Designing a minibinder against NifX

The starting design is a 64-residue minibinder that lays two helices against the bacterial nitrogenase molybdenum-iron protein NifX. All structures and binding effects described here are predictions from computed models, not measurements.

Target sequence: MKVAFATQDLKRVDAHFGWAKNIAIYDVDPDGHRFVEAVEFDGDLKEDGNEDKLAPKIEAIKDCAILYVAAIGGSGAARVVANNIHPMKVTQPEEISDLLGKLQAVLAGTPPPWLRKALAKGQERVLDFEE

Starting binder sequence: NKKEKKIEIRIITFIIEFLRDIMKKLAEKAEKGEISEEEFDKIFEAILELQPEFFELLIELLQQ

Backbone model:
């Protein structure tokens, strides 16, 4: 399943979703994880002041099951959840590698039902796409 | 106690699932205008603070 991380340095989850310089995307299963891509966003937000600045970020993570953030605003959170993406807040900067290891432990053990479904769905979509 | 740990894991996974279901319902209400922005922000922020704690407990129990 795909998991997104809001990050400034591609190493830690330390960014507010609205201001993240990067979103790092990994594919995760119980046995391992794999870097998929990093999507860079313009950190210069001084022009136009549009509330649609989140739309490119939502589009980039549209097929992810989880979004790890240091912070997220209410309207951003509602849009993320409406796209069936689960926002997870870290209370302090945490390394992406550590979060991936923790998530793998949950997936290999007794994952909540929604994570089991997300894992199974992610595997089905990959197989369908490779036809 | 290892038998009690299995029960604790099931309770924690249920709580995590329940908190997610609440997030989804809150987002649906916000989209329909059935909840104010202020009410949404208060409840959603509380869930965002609580859910990671339950994930940490789950991980701790699984790693013993």
């Amino acid at each position: 399943m795909k998991v997104a991380f809001a990050t400034q340095d591609l190493k830690r989850v330390d960014a507010h979703f609205g201001w993240a310089k990067n979103i790092a995307i990994y594919d995760v299963d119980p046995d391992g994880h794999r870097f998929v891509e990093a999507v860079e966003f313009d950190g210069d937000l001084k022009e136009d002041g549009n509330e649609d600045k989140l739309a490119p970020k939502i589009e980039a993570i549209k097929d992810c099951a989880i979004l790890y953030v240091a912070a997220i605003g209410g309207s951003g959170a509602a849009r993320v959840v409406a796209n069936n993406i689960h926002p997870m807040k870290v209370t302090q900067p945490e390394e992406i590698s550590d979060l991936l290891g923790k998530l793998q432990a949950v997936l290999a053990g007794t994952p909540p039902p929604w994570l089991r479904k997300a894992l199974a769905k992610g595997q089905e979509r990959v197989l369908d796409f490779e036809e | 106690n290892k038998k009690e740990k299995k029960i604790e894991i099931r309770i924690i996974t249920f709580i995590i699932e329940f908190l997610r279901d609440i997030m989804k319902k809150l987002a649906e209400k916000a989209e329909k205008g059935e909840i104010s922005e202020e009410e949404f922000d208060k409840i959603f922020e509380a869930i965002l603070e609580l859910q990671p704690e339950f994930f940490e407990l789950l991980i701790e129990l699984l790693q013993q």

On the binder's first helix, I9, T13, I16 and E17 follow the target's T110–W114 stretch, while R20, M23, K24 and A27 continue across target W114, H86, P87 and V81. On the second helix, F40 and F44 meet the target helix spanning G74–V81, and L48 and Q51 cover the H86–K89 strand. Binder F55, L58, I59 and L62 gather around target V106, and binder E45 and E56 form salt bridges with target K89 and K102.

Each mutant is made from the best design so far, called the baseline, and compared with it. Substitutions always refer to the binder.

1. What does T13K/E17D do on the first helix? Result: Predicted affinity falls sharply, and the baseline stays. T13 touches target T110 and P112, whereas lysine keeps only P112 and brings its positive charge near target R116. The shorter D17 retains the hydrogen bond to the target's W114 backbone but no longer packs against that residue. Charge repulsion and thinner packing could both contribute.

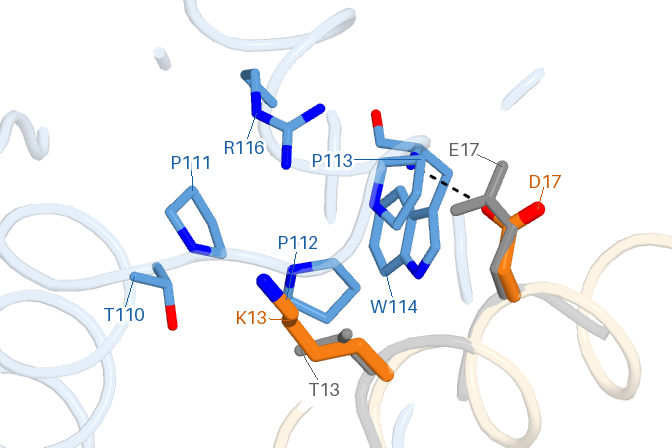
T13K/E17D beside target T110, P112, W114 and R116, with old side chains in gray, new ones in orange and target residues in blue. Each close-up shows one of several predicted models, with close polar atoms joined by dashes; a bond that most other predictions lack is treated as absent in the text.

2. How does M23G/F55L fare, with a substitution in each helix? Result: Predicted binding is much weaker, and the mutant is dropped. No reliable pose emerges. In the baseline, M23 lies against target H86 and P87, and F55 against target M88, V106 and L115. Both replacements remove hydrophobic bulk, and glycine may also loosen the helix.

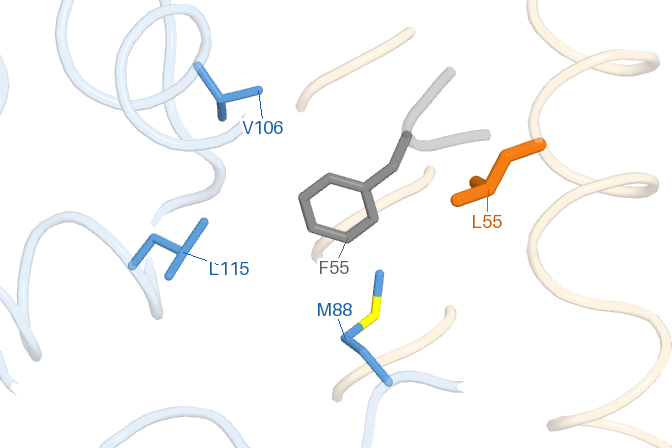
F55L laid onto the earlier pose, near target M88, V106 and L115.

3. What follows from I16P/R20K in the first helix? Result: There is a large fall in predicted affinity, so the baseline is unchanged. The binder's position becomes uncertain. I16 normally rests on target P112, and R20 on target H86 and W114. Proline interrupts helical hydrogen bonding, and lysine keeps arginine's charge without its flat guanidinium group, so either could be responsible.

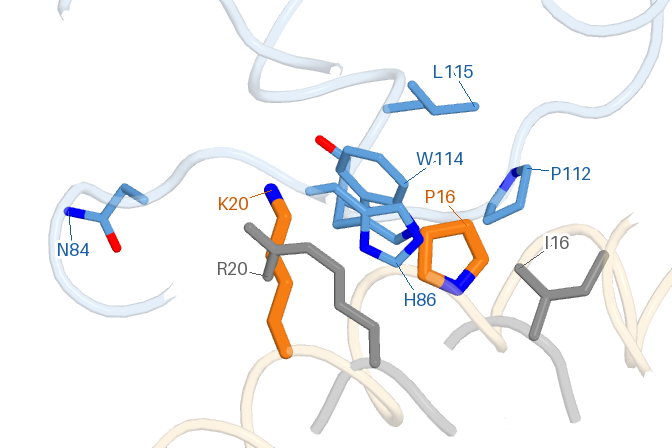
I16P/R20K laid onto the earlier pose, near target H86, P112 and W114.

4. What is the effect of E49R on the second helix? Result: Predicted affinity is about level, and the substitution is not kept. E49 only grazes target K89 in this baseline. Arginine places a like charge near that lysine, but there is little contact to lose, and its flexible side chain may be able to limit the repulsion.

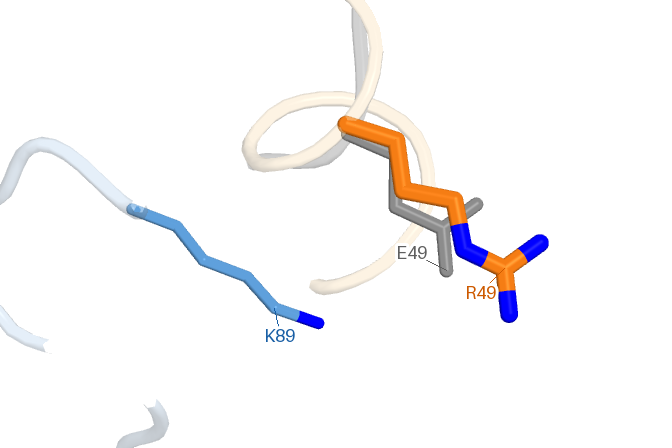
E49R next to target K89.

5. What happens with F40Y, early in the second helix? Result: Predicted binding is essentially unchanged, and F40 stays. Tyrosine preserves the ring's contacts with target G74 and A78 and also reaches S75, while nearby contacts are gained and lost. This edge of the site appears to accept a hydroxyl without rewarding it.

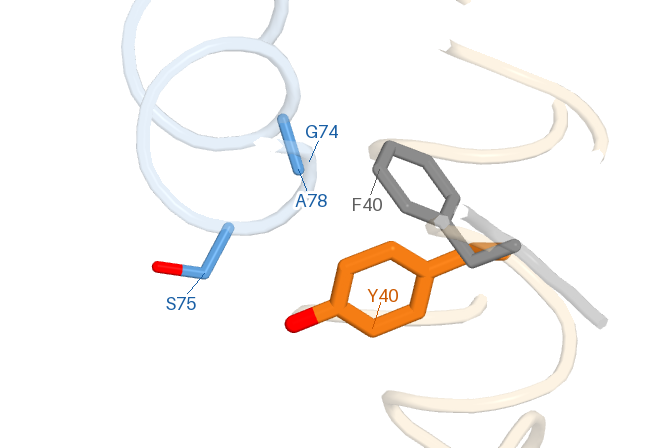
F40Y against target G74, S75 and A78.

6. What does E17Q do on the first helix? Result: Predicted affinity rises, and this mutant becomes the baseline. Like glutamate, glutamine packs against target P113 and W114 and hydrogen-bonds to the W114 backbone. Elsewhere, binder R20 gains a hydrogen bond to target H86, and binder F55 loses touch with target L115. The local contacts do not explain the gain, though a neutral amide may be easier than a charge to bury partly.

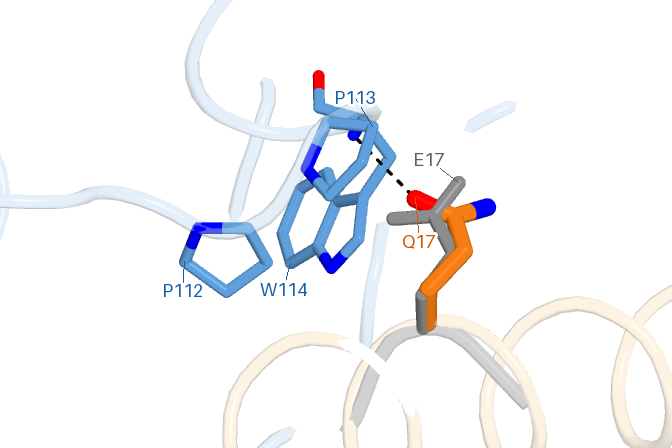
E17Q beside target P112, P113 and W114.

7. How does A27N/E56I compare with the baseline? Result: Predicted binding is far weaker, and neither substitution is kept. The model finds no dependable pose. Asparagine puts a polar group where A27 meets the hydrophobic target V81. Isoleucine removes E56's salt bridge with target K102, although it also removes a like charge near target E94. The two effects cannot be separated.

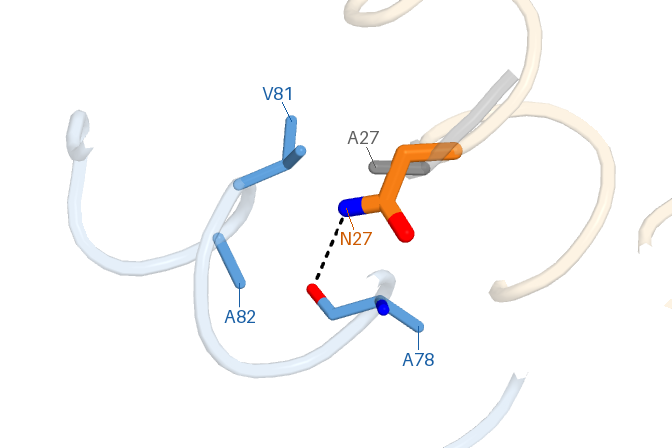
A27N near target A78, V81 and A82.

8. What comes of E45R/Q51I on the second helix? Result: Predicted affinity drops steeply, and the baseline stands. There is no trustworthy pose to inspect. E45R reverses a charge that pairs with target K89, while Q51I replaces a residue that touches target M88 and hydrogen-bonds to H86. Losing either polar interaction might undermine the hold on this strand.

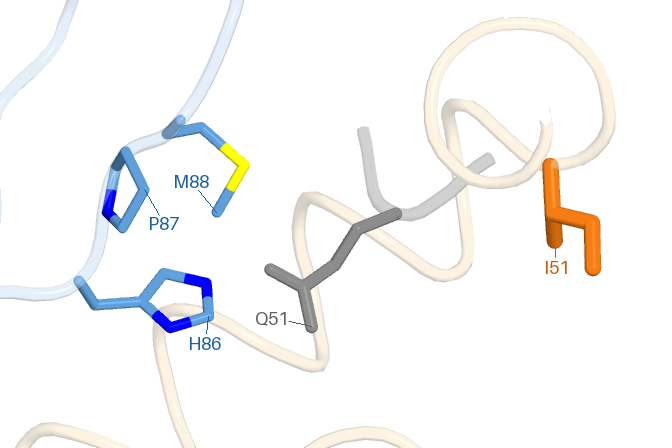
Q51I laid onto the earlier pose, near target H86, P87 and M88.

9. What does E49F do opposite the target's strand? Result: Predicted binding is much weaker, so E49 stays. The mutant cannot be placed with confidence. In this baseline, E49 forms a salt bridge with target K89, which phenylalanine cannot make. Since arginine is tolerated in the earlier baseline, lost charge may not be the whole explanation, and a rigid hydrophobic ring may simply suit this spot poorly.

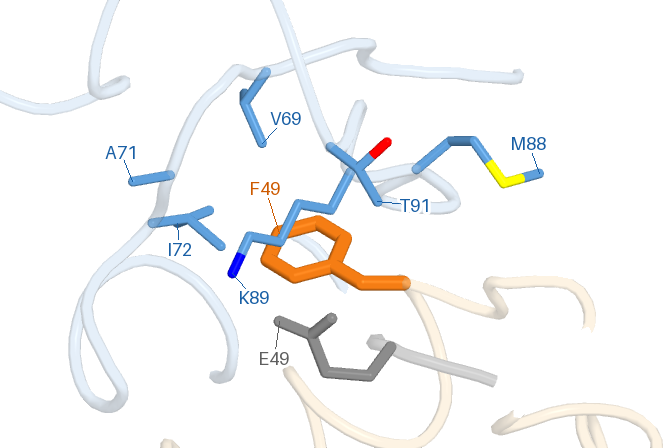
E49F laid onto the earlier pose, near target I72, M88, K89 and T91.

10. How does T13V/F44M fare across the two helices? Result: Predicted binding is stronger, and both substitutions enter the baseline. Valine keeps threonine's contacts with target T110 and P112, with a methyl in place of the hydroxyl that may better suit the proline ring. M44 retains target A77 but gives up F44's contacts with V81 and P87. Meanwhile, binder M23 reaches target V81 and binder F55 regains target L115. Neither substitution can be credited alone.

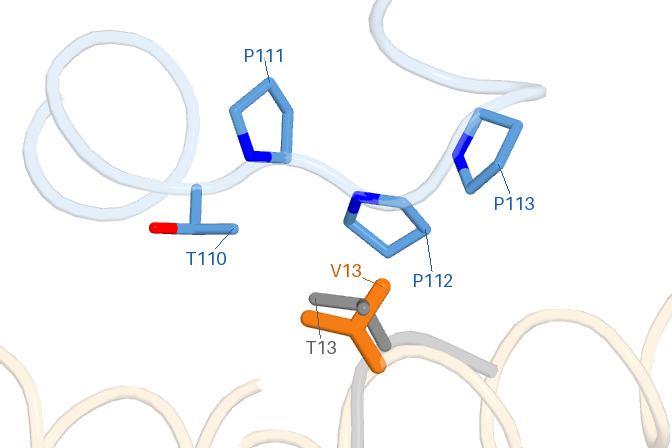
T13V beside target T110, P111, P112 and P113.

11. What is the effect of I9P/R20K on the first helix? Result: Predicted affinity falls a long way, and the mutant is set aside. Its pose is unresolved. The baseline has I9 against target T110, and R20 against target W114 and hydrogen-bonded to H86. As in mutant 3, lysine arrives with a potentially helix-breaking proline, so its own effect remains unknown.

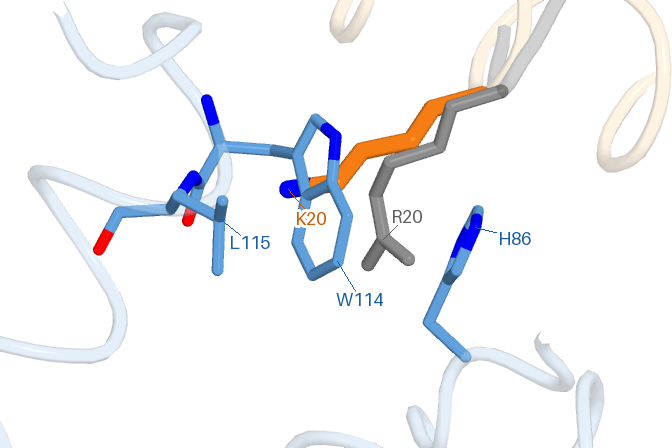
R20K laid onto the earlier pose, near target H86, W114 and L115.

12. What happens with A27M/I59L, one substitution per helix? Result: Predicted affinity holds roughly steady, and the baseline is retained. Methionine extends position 27's contact from target V81 to A78 and A82, while L59 touches target K102 and V106 just as isoleucine does. The wider contact brings no net gain, perhaps because ordering a long, flexible side chain has a cost.

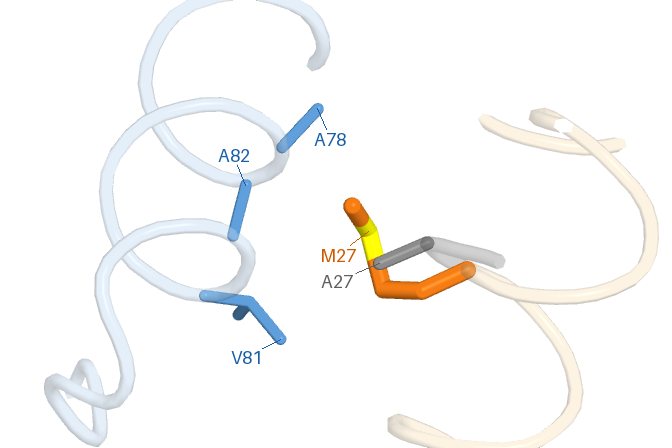
A27M against target A78, V81 and A82.

13. What follows from R20S/L62A? Result: Predicted binding is weaker, so both original residues stay. Serine still touches target W114 but loses arginine's packing and hydrogen bond with H86. Near the end of the second helix, alanine has no lasting target contact where leucine meets target G109. Both side chains seem too short to do their predecessors' work.

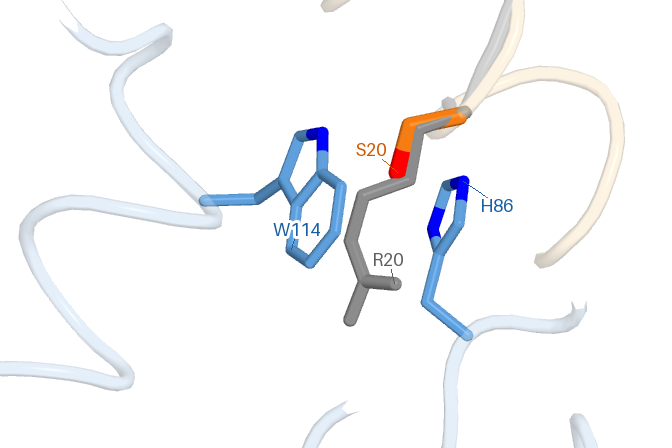
R20S near target H86 and W114.

14. What does Q51L/L58S do on the second helix? Result: A large drop in predicted affinity leaves the baseline in place. The binder shifts on the target. L51 loses the hydrogen bond to target H86 and only brushes P87. S58 leaves target V106, instead touching P112 and hydrogen-bonding to W114, while binder V13 and I16 come off target P112. The new contacts apparently do not make up for the old arrangement.

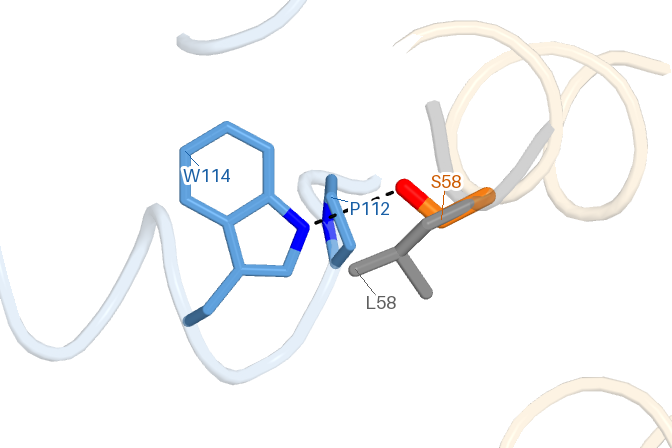
L58S near target P112 and W114, with the old binder laid onto the new pose.

15. How does A27V/I59V compare with the baseline? Result: Predicted affinity rises, and the pair is carried forward. V27 touches target A78, V81 and A82, where alanine reaches only V81. V59 keeps target K102 but loses V106, and binder I16 gains target W114. Methionine reaches the same residues from position 27 in mutant 12 without benefit, so valine's compact shape may matter, although the gain could also come from position 59.

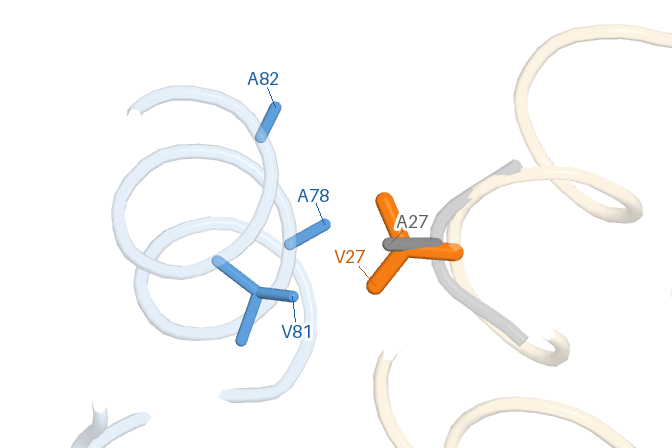
A27V against target A78, V81 and A82.

16. What comes of R20H/Q51D, both facing target H86? Result: Predicted binding is far weaker, and the mutant is discarded. No convincing pose is found. In the baseline, R20 hydrogen-bonds to target N84 and H86, and Q51 also bonds to H86. Both replacements are shorter and may fail to reach these partners, and aspartate adds a charge.

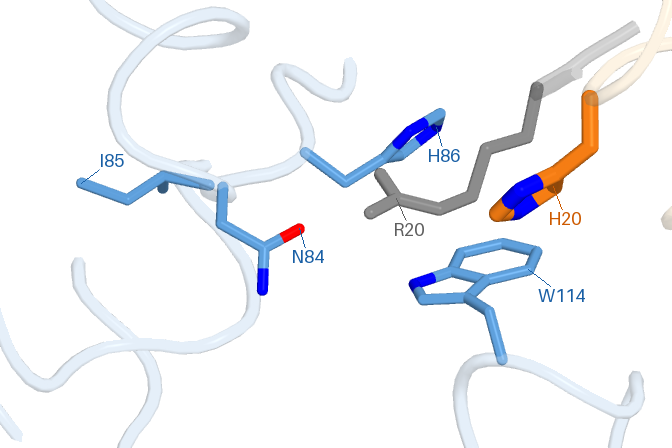
R20H laid onto the earlier pose, near target N84, H86 and W114.

17. What is the effect of R20Y/L58W, one substitution per helix? Result: Predicted affinity falls sharply, and neither is adopted. Tyrosine packs against target H86 and W114 but lacks arginine's hydrogen bonds to N84 and H86. Tryptophan keeps target V106 and adds P111 and P112, while binder I9 and V13 lose target T110 and binder I16 loses P112. The larger ring may crowd the first helix off this loop, adding to any cost of the lost bonds.

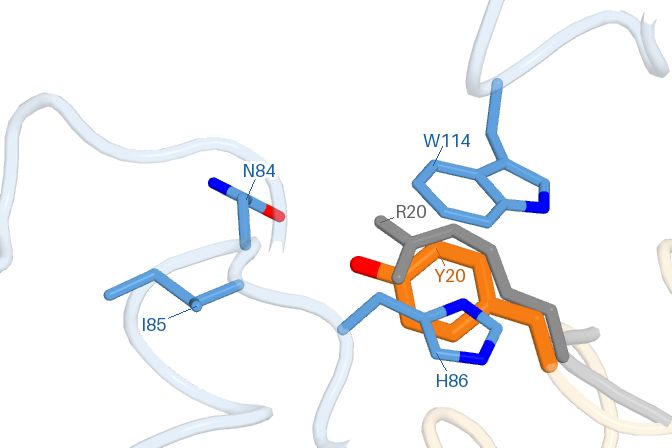
R20Y beside target N84, H86 and W114.

The best design overall is mutant 15, which carries T13V/E17Q/A27V/F44M/I59V relative to the start. Its predicted binding is much stronger than the starting design's, and its interface is modelled with confidence.

Final binder sequence: NKKEKKIEIRIIVFIIQFLRDIMKKLVEKAEKGEISEEEFDKIMEAILELQPEFFELLVELLQQ

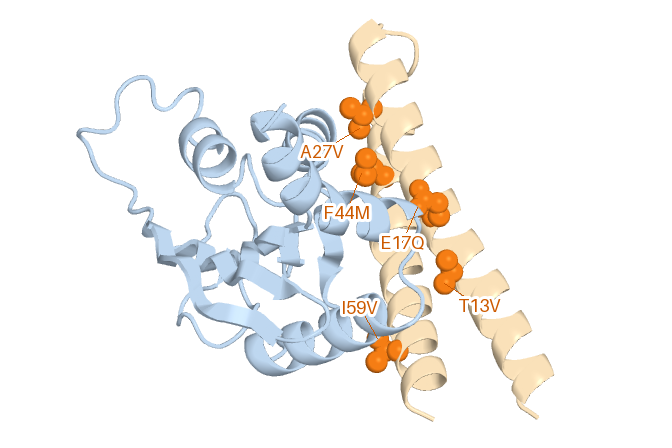
The final complex, with the target in pale blue, the binder in pale orange and side chains that differ from the start as orange spheres.

Against NifX, the predictions favor a binder with hydrophobic cover on either side of a polar center. Binder I9, V13 and I16 follow the target's T110–P112 loop, with neutral Q17 bonding to the target's W114 backbone. Binder M23, V27 and M44 and an aromatic ring at position 40 cover the target's G74–A82 helix. Binder F55, L58 and L62 surround target V106, with V59 against target K102.

At the center, the favored arrangement has binder R20 and Q51 hydrogen-bonding to target H86, with acidic E49 and E56 facing target K89 and K102. Every mutant that replaces R20 or Q51 has weaker predicted binding, although each also carries a second substitution.

The predictions argue against phenylalanine at binder position 49. With less certainty, because the evidence comes from pairs, they also disfavor proline or glycine in the first helix, lysine at 13, aspartate at 17, asparagine at 27, and serine or tryptophan at 58. Touching more target residues is not enough by itself, and the gains in predicted affinity come from modest substitutions that preserve the central hydrogen bonds.